A binder at this site on a VapC family toxin, from a type II toxin-antitoxin system of an Acidobacteriota bacterium, faced a mixed surface. Aliphatic and aromatic side chains lay beside charged ones and glycines, so it had to bury greasy patches without stranding polar groups. All structures here were modeled, and every binding effect is a prediction drawn from them, not a measurement.

Target sequence: MAEAAVAGERVLLDASALLAVIYEETGAGEVHEALRGQAVMSAVNVGEVVARLDEDGWTRREVAGVIDGFDLEIVPFDTAAAVLSGEFRSRTRRHAIGLGGRACVATAKQLGIPALTADPVWKKLRLPGVRVRCIGED

Starting nanobody, numbered sequentially like the target: QVQLQESGGGLVQAGGSLRLSCKASGIDVSTIVATWYRQAPGKERELVALILLSGLTVTVDSVKGRFTISRDNVQNTVYLEMNNLKPEDTAVYYCNALDTDEKVHYWGQGTQVTVSS

Backbone model:
Amino acid sequence: MAEAAVAGERVLLDASALLAVIYEETGAGEVHEALRGQAVMSAVNVGEVVARLDEDGWTRREVAGVIDGFDLEIVPFDTAAAVLSGEFRSRTRRHAIGLGGRACVATAKQLGIPALTADPVWKKLRLPGVRVRCIGED
Amino acid sequence: QVQLQESGGGLVQAGGSLRLSCKASGIDVSTIVATWYRQAPGKERELVALILLSGLTVTVDSVKGRFTISRDNVQNTVYLEMNNLKPEDTAVYYCNALDTDEKVHYWGQGTQVTVSS
Repeated sequence: MAEAAVAGERVLLDASALLAVIYEETGAGEVHEALRGQAVMSAVNVGEVVARLDEDGWTRREVAGVIDGFDLEIVPFDTAAAVLSGEFRSRTRRHAIGLGGRACVATAKQLGIPALTADPVWKKLRLPGVRVRCIGED
Repeated sequence: QVQLQESGGGLVQAGGSLRLSCKASGIDVSTIVATWYRQAPGKERELVALILLSGLTVTVDSVKGRFTISRDNVQNTVYLEMNNLKPEDTAVYYCNALDTDEKVHYWGQGTQVTVSS
């Protein structure tokens, strides 16, 4: 079981977490719980979800409807987040975590909230000031 | 062979109600993401509502509070309950099923809904 969020605390979703709900993947229940509370997502990671759904043949209106329907707090990716993202490259590179993942963890640090992911590789990350939860177990 | 058959459309007065049905065969509605679309004359097809495998529903703002999507796994049917209908709801309504394993969309043939003032 991943580190539990503080009660009433916002949780930042990466793209894989939201896709787990959309496609009802293993561990999606944990993301469903976050969505009942205060779920946040970087605009960068929203873009990743949009790209994946488009690739999978969803229409533009379906994608817009699904994103709107989750009623997420969407955070713009500003210069401060961009700098943090760049600073994290050396600690994420060996795990093949690209800009999308770095944007997520940078935004999580910026907001002081945990990041929730479906990618188990994130359990290996040691990022100063970033809490990471992975859906499923441990 | 996957097939979707819509029914329940027709002519109704403004303020009235209709229930659309989408009967599925060749696939279980419990295993798909179901979506209702509509297309008015001269307009692009637009999403109205969808229901995820979990049962979580999404409804667009223009029909929120008036339309409800649901799924009956026993009857293998997806429904769209439409209440307080307005003339701007006039359209052909289509059912869509996304097979989440195969990432393939299936479409019904559509049912006409006409709302008179």

Initially, the binder's framework residues Tyr37, Glu44 and Leu47 met target Arg61 and Glu62, while its CDR loops covered hydrophobic residues including target Tyr23, Trp58, Val66 and Phe70. Each step made replacements in the template, the best design up to then.

## Step 1: positions 53, 56 and 100

With asparagine in place of both Leu53 and Leu56, and leucine in place of Thr100, the binder appeared in the model to fall far behind the template. The original residues had rested against target Glu24, Phe70 and Tyr23, respectively. No reliable binding pose emerged, leaving the cause unresolved.

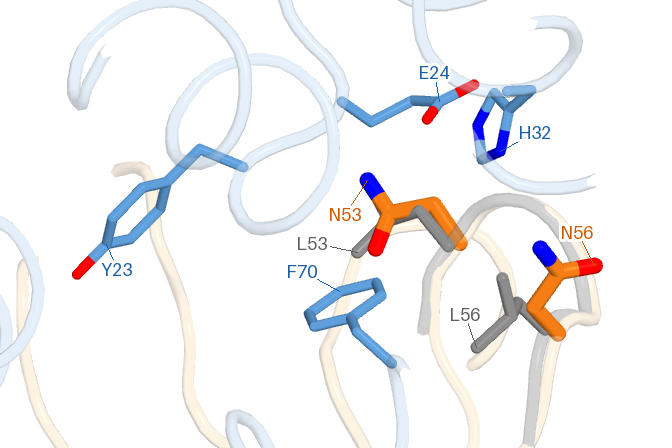
Asn53 and Asn56, overlaid on the earlier pose near target Glu24 and Phe70, with old side chains gray, new ones orange and target residues blue. Here and below, any dashes link polar atoms that lie close in one sampled model; the description keeps to bonds found in a majority of the models.

## Step 2: positions 33, 96 and 103

According to the model, tryptophan in place of Val33, lysine in place of Asn96 and tyrosine in place of Lys103 sharply decreased binding. Val33 had touched target Trp58, Asn96 had grazed Glu62, and Lys103 had lain against Tyr23 and Asp56. The larger side chains may have crowded the interface, but no dependable pose could confirm this.

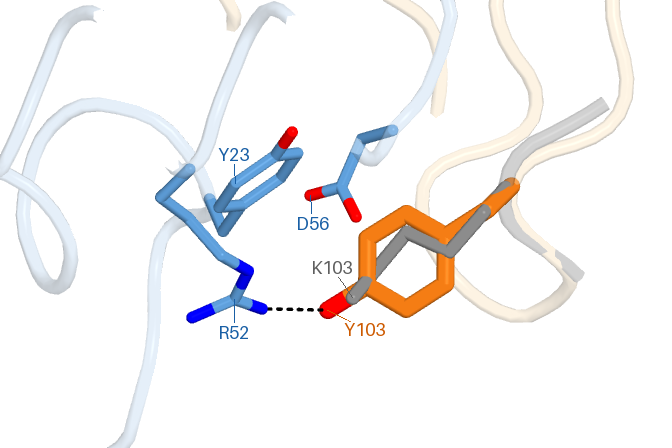
Tyrosine in place of Lys103, with target Tyr23, Arg52 and Asp56.

## Step 3: position 58

The binder with threonine in place of Val58 was expected to bind more avidly, and became the template. In CDR2, valine had lain over target Gly65 and Gly69. Threonine, similar in shape, kept the Gly65 contact and hydrogen-bonded to its backbone, which glycine leaves accessible. Binder His105 also gained a hydrogen bond to target Glu62. Either bond may have helped.

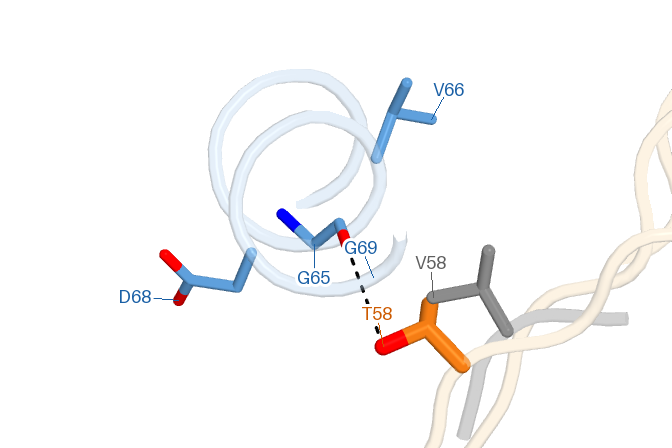
Threonine in place of Val58, with target Gly65, Val66 and Gly69.

## Step 4: positions 30, 56 and 103

With asparagine in place of Ser30, threonine in place of Leu56 and arginine in place of Lys103, predicted binding ranked far below the template's. Ser30 had no lasting target contact, while Leu56 had met target Phe70 and Lys103 target Asp56. The variant could not be placed confidently, and the contacts offered no explanation.

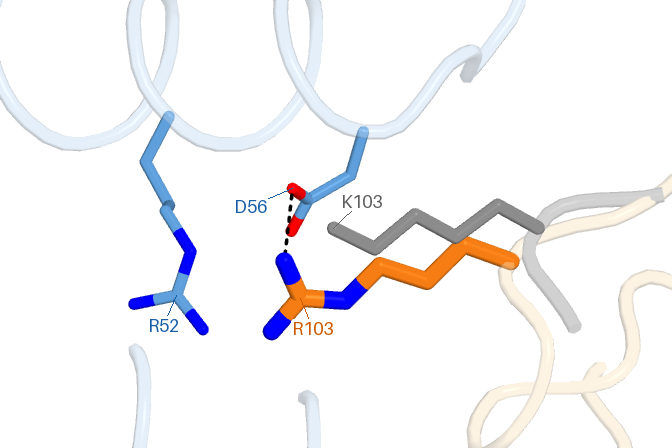
Arginine in place of Lys103, with target Arg52 and Asp56.

## Step 5: positions 34, 54 and 103

With methionine in place of Ala34, glycine in place of Ser54 and arginine in place of Lys103, the modeled binder appeared to outbind the template, and replaced it. Position 34 stayed clear of the target, and Gly54 only brushed target Glu24. Arg103 kept lysine's contact with target Asp56 and hydrogen-bonded to the Glu55 backbone, a plausible use of its guanidinium group.

Nearby in CDR3, Leu98 reached target Gly57, Thr100 reached Asp56, and His105 traded its Glu62 bond for one to the Gly57 backbone. No replacement could be credited alone, but arginine was evidently not enough to explain step 4.

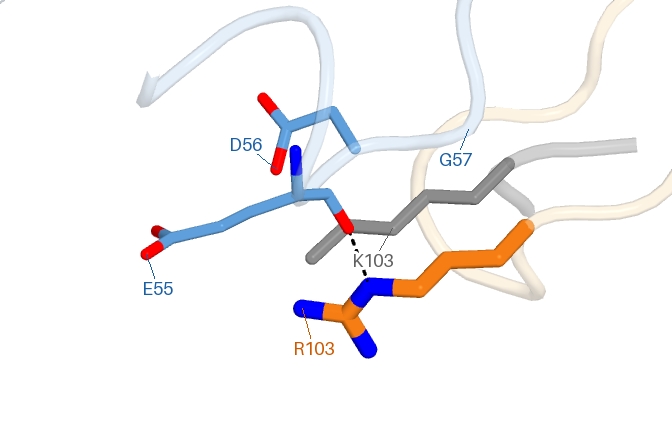
Arginine in place of Lys103, with target Glu55, Asp56 and Gly57.

## Step 6: positions 52, 54 and 56

In the model, isoleucine in place of Leu52, leucine in place of Gly54 and phenylalanine in place of Leu56 decreased binding. Leu54 settled against target Val21 and Glu24, and Phe56 exchanged target His32 for Val66 and Gly69 while keeping Phe70. However, Ile52 touched target Ile22 instead of Trp58. Losing that aromatic partner may have outweighed the added packing.

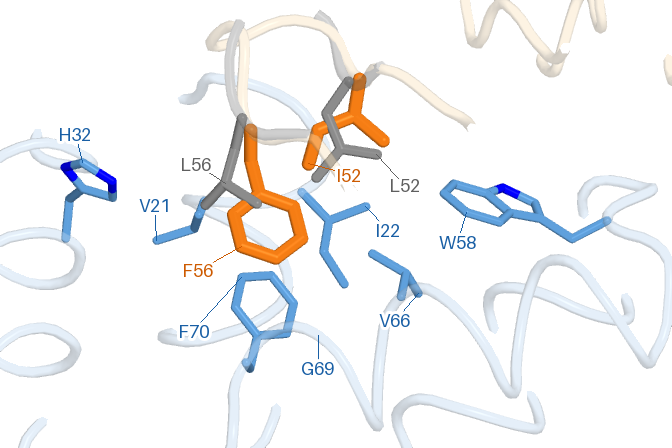
Isoleucine in place of Leu52 and phenylalanine in place of Leu56, with target Ile22, Trp58, Val66 and Phe70.

## Step 7: positions 58, 101 and 104

The binder with isoleucine in place of Thr58 and threonine in place of both Asp101 and Val104 was predicted to bind more avidly, and was carried forward. Ile58 gave up the bond to target Gly65 but covered Val66 and Gly69, suggesting that hydrophobic reach could substitute for it. Positions 101 and 104 made no steady contacts before or after, though indirect contributions remained possible.

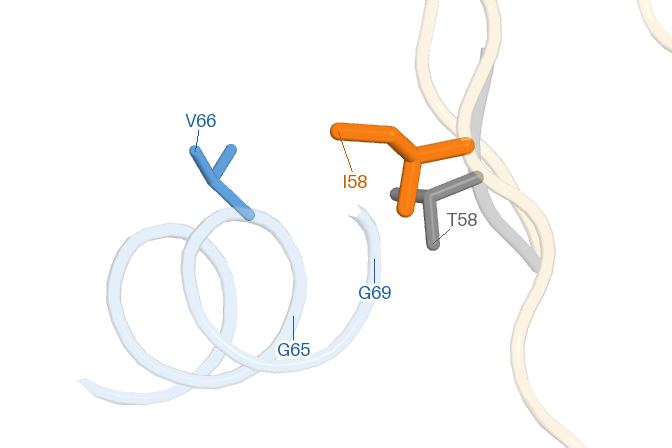
Isoleucine in place of Thr58, with target Gly65, Val66 and Gly69.

## Step 8: positions 52, 56 and 58

With methionine in place of Leu52, tyrosine in place of Leu56 and glutamate in place of Ile58, the design likely ranked far below the template in computed binding. Met52 added contacts with target Val66 and Phe70, and Tyr56 with His32. Glu58 shifted from target Val66 to Gly65, and a carboxylate lacking a charged partner may have been costly to desolvate. At target Glu62, binder Thr35 gained a hydrogen bond while Tyr37 lost its packing.

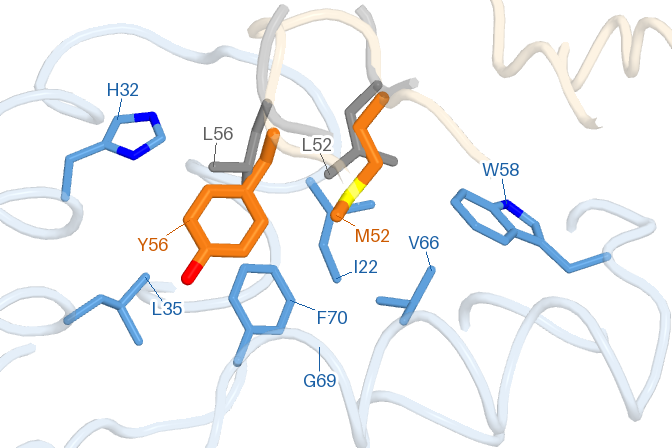
Methionine in place of Leu52 and tyrosine in place of Leu56, with target Ile22, His32, Trp58 and Phe70.

## Step 9: position 98

With proline in place of Leu98, the binder appeared in the model to badly underperform the template. Leucine had covered target Gly57 and Trp58, and without it no trustworthy pose was found. Proline is shorter, lacks a backbone NH and restricts the chain, so it may have both removed packing and distorted CDR3.

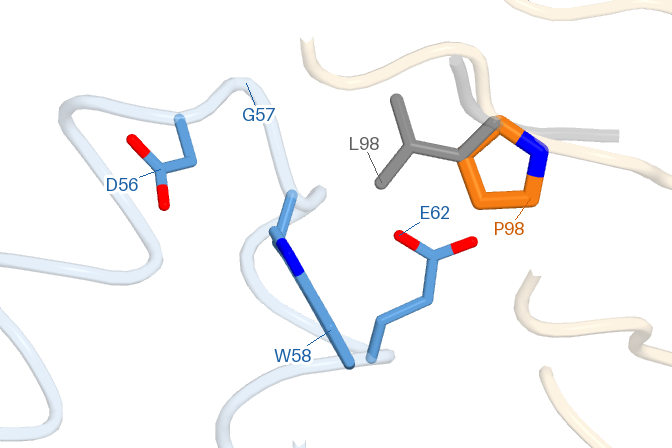
Proline in place of Leu98, with target Gly57 and Trp58.

## Step 10: positions 33, 52 and 53

The model predicted that tryptophan in place of both Val33 and Leu52, with isoleucine in place of Leu53, greatly weakened binding. Val33 and Leu52 had shared target Trp58, while Leu53 had only skimmed the target. Two more indole rings probably overfilled that space, although no convincing pose was available to check.

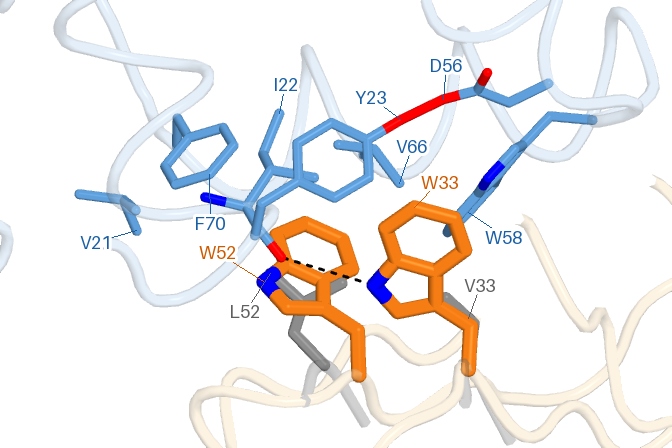
Tryptophan in place of Val33 and Leu52, with target Ile22, Tyr23 and Trp58.

## Step 11: positions 50, 103 and 105

The binder with isoleucine in place of Leu50, serine in place of Arg103 and tyrosine in place of His105 was expected to bind far less avidly. Ile50 scarcely reached target Val66, which leucine had covered. Ser103 bonded to the target's Asp56 backbone instead of Glu55 and lost arginine's packing. Tyr105 left target Gly57 to bond with the Thr59 backbone and Glu62. These new hydrogen bonds apparently did not repay the losses.

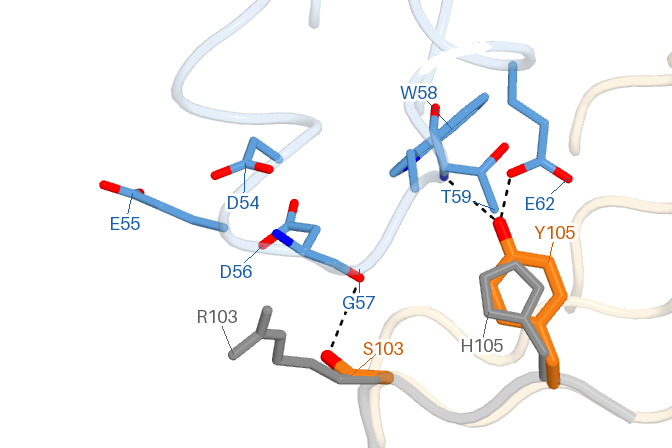
Serine in place of Arg103 and tyrosine in place of His105, with target Glu55, Asp56, Gly57, Thr59 and Glu62.

## Step 12: positions 50, 52 and 54

With asparagine in place of Leu50, glutamate in place of Leu52 and threonine in place of Gly54, predicted binding fell far below the template's. The leucines had covered target Val66, Ile22 and Trp58. An amide and a carboxylate probably suited this greasy patch poorly, and the model could not settle on a pose.

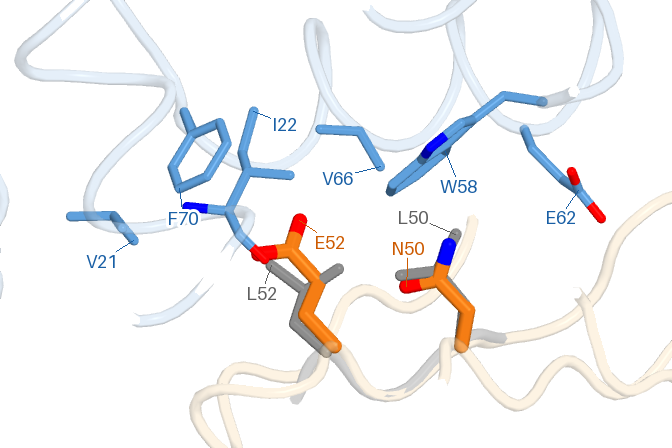
Asn50 and Glu52, overlaid on the earlier pose near target Ile22, Trp58 and Val66.

## Step 13: positions 33, 54 and 58

With leucine in place of Val33, histidine in place of Gly54 and valine in place of Ile58, the modeled binder appeared much weaker than the template. Leu33 still met target Trp58, and His54 leaned on Glu24. The shorter Val58 kept target Gly69 but lost Val66. These modest shifts did not fully explain so large a drop.

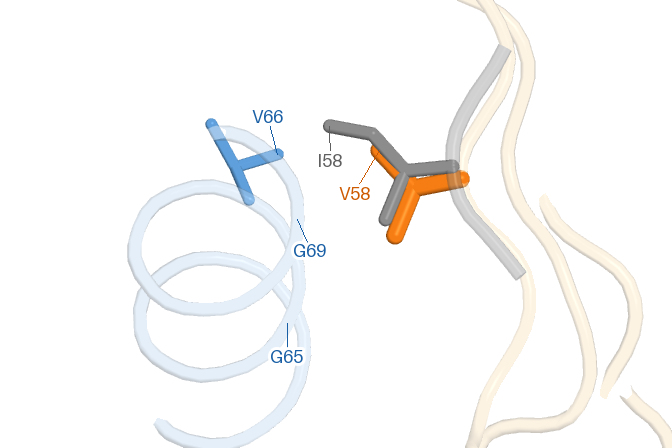
Valine in place of Ile58, with target Gly65, Val66 and Gly69.

## Step 14: positions 33, 35 and 52

According to the model, tyrosine in place of Val33, lysine in place of Thr35 and isoleucine in place of Leu52 steeply reduced binding. Tyr33 added contact with target Tyr23 and a hydrogen bond to the Ile22 backbone, and Lys35 formed a salt bridge with target Glu62. Yet Ile52 again lost target Trp58. That loss, or strain from the larger residues, may have outweighed these attractive contacts.

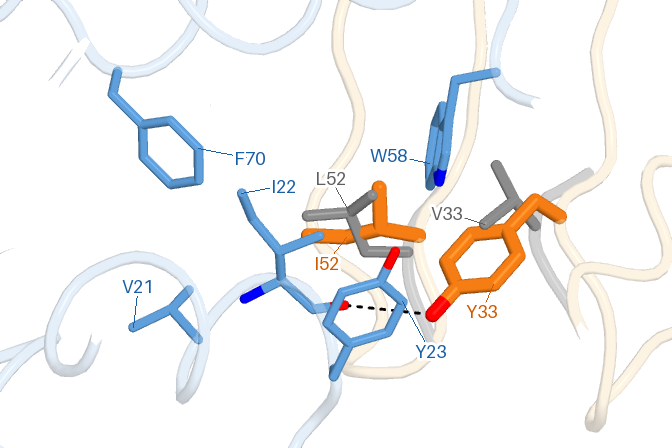
Tyrosine in place of Val33 and isoleucine in place of Leu52, with target Ile22, Tyr23 and Trp58.

## Step 15: positions 32, 56 and 100

The binder with valine in place of Ile32, threonine in place of Leu56 and proline in place of Thr100 was predicted to bind more avidly, and became the template. Position 32 remained off the interface, and Thr56 only grazed target Phe70. Pro100 kept target Tyr23 but lost Asp56. Proline often sits well against aromatic rings and may have stiffened CDR3, but the contacts alone did not explain the gain.

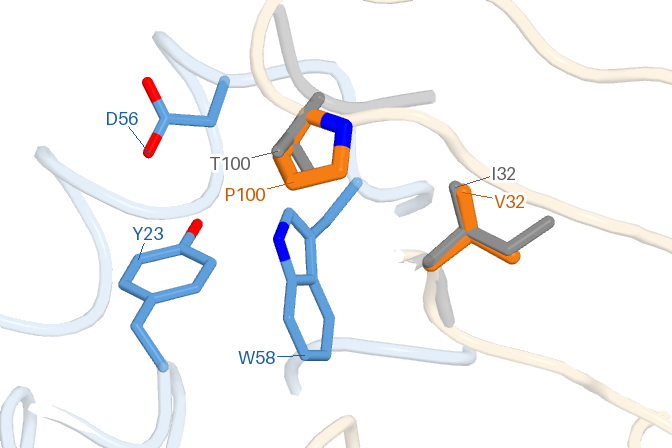
Proline in place of Thr100 and valine in place of Ile32, with target Tyr23, Asp56 and Trp58.

## What the target wants

The step 15 design was the best overall, with a confidently modeled interface and far better predicted binding than the start.

Final sequence: QVQLQESGGGLVQAGGSLRLSCKASGIDVSTVVMTWYRQAPGKERELVALILLGGTTITVDSVKGRFTISRDNVQNTVYLEMNNLKPEDTAVYYCNALDPTERTHYWGQGTQVTVSS

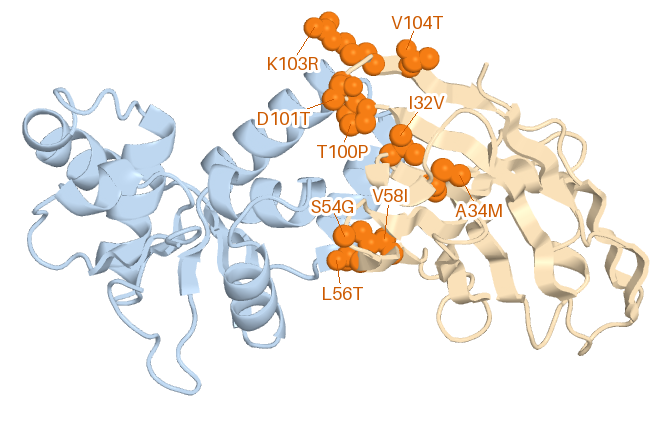
The final complex, target pale blue and binder pale orange, with side chains that differ from the start as orange spheres.

The predictions favored an aliphatic core: binder Val33, Leu52 and Leu98 around target Trp58, and Leu50 and Ile58 on target Val66. Threonine, bonding to the target backbone, also served at binder position 58. In CDR3, the favored design set Pro100 against target Tyr23, with Arg103 and His105 bonding to the backbones of target Glu55 and Gly57. The framework, never varied, held target Arg61 and Glu62 through Tyr37, Glu44 and Leu47. Small side chains sufficed at binder positions 54 and 56.

The predictions argued against proline at binder position 98 and, less certainly because replacements came in groups, against larger residues at 33, anything but leucine at 50 and 52, glutamate at 58 and aromatics at 56. They favored a preserved hydrophobic fit over extra contacts gained at its expense.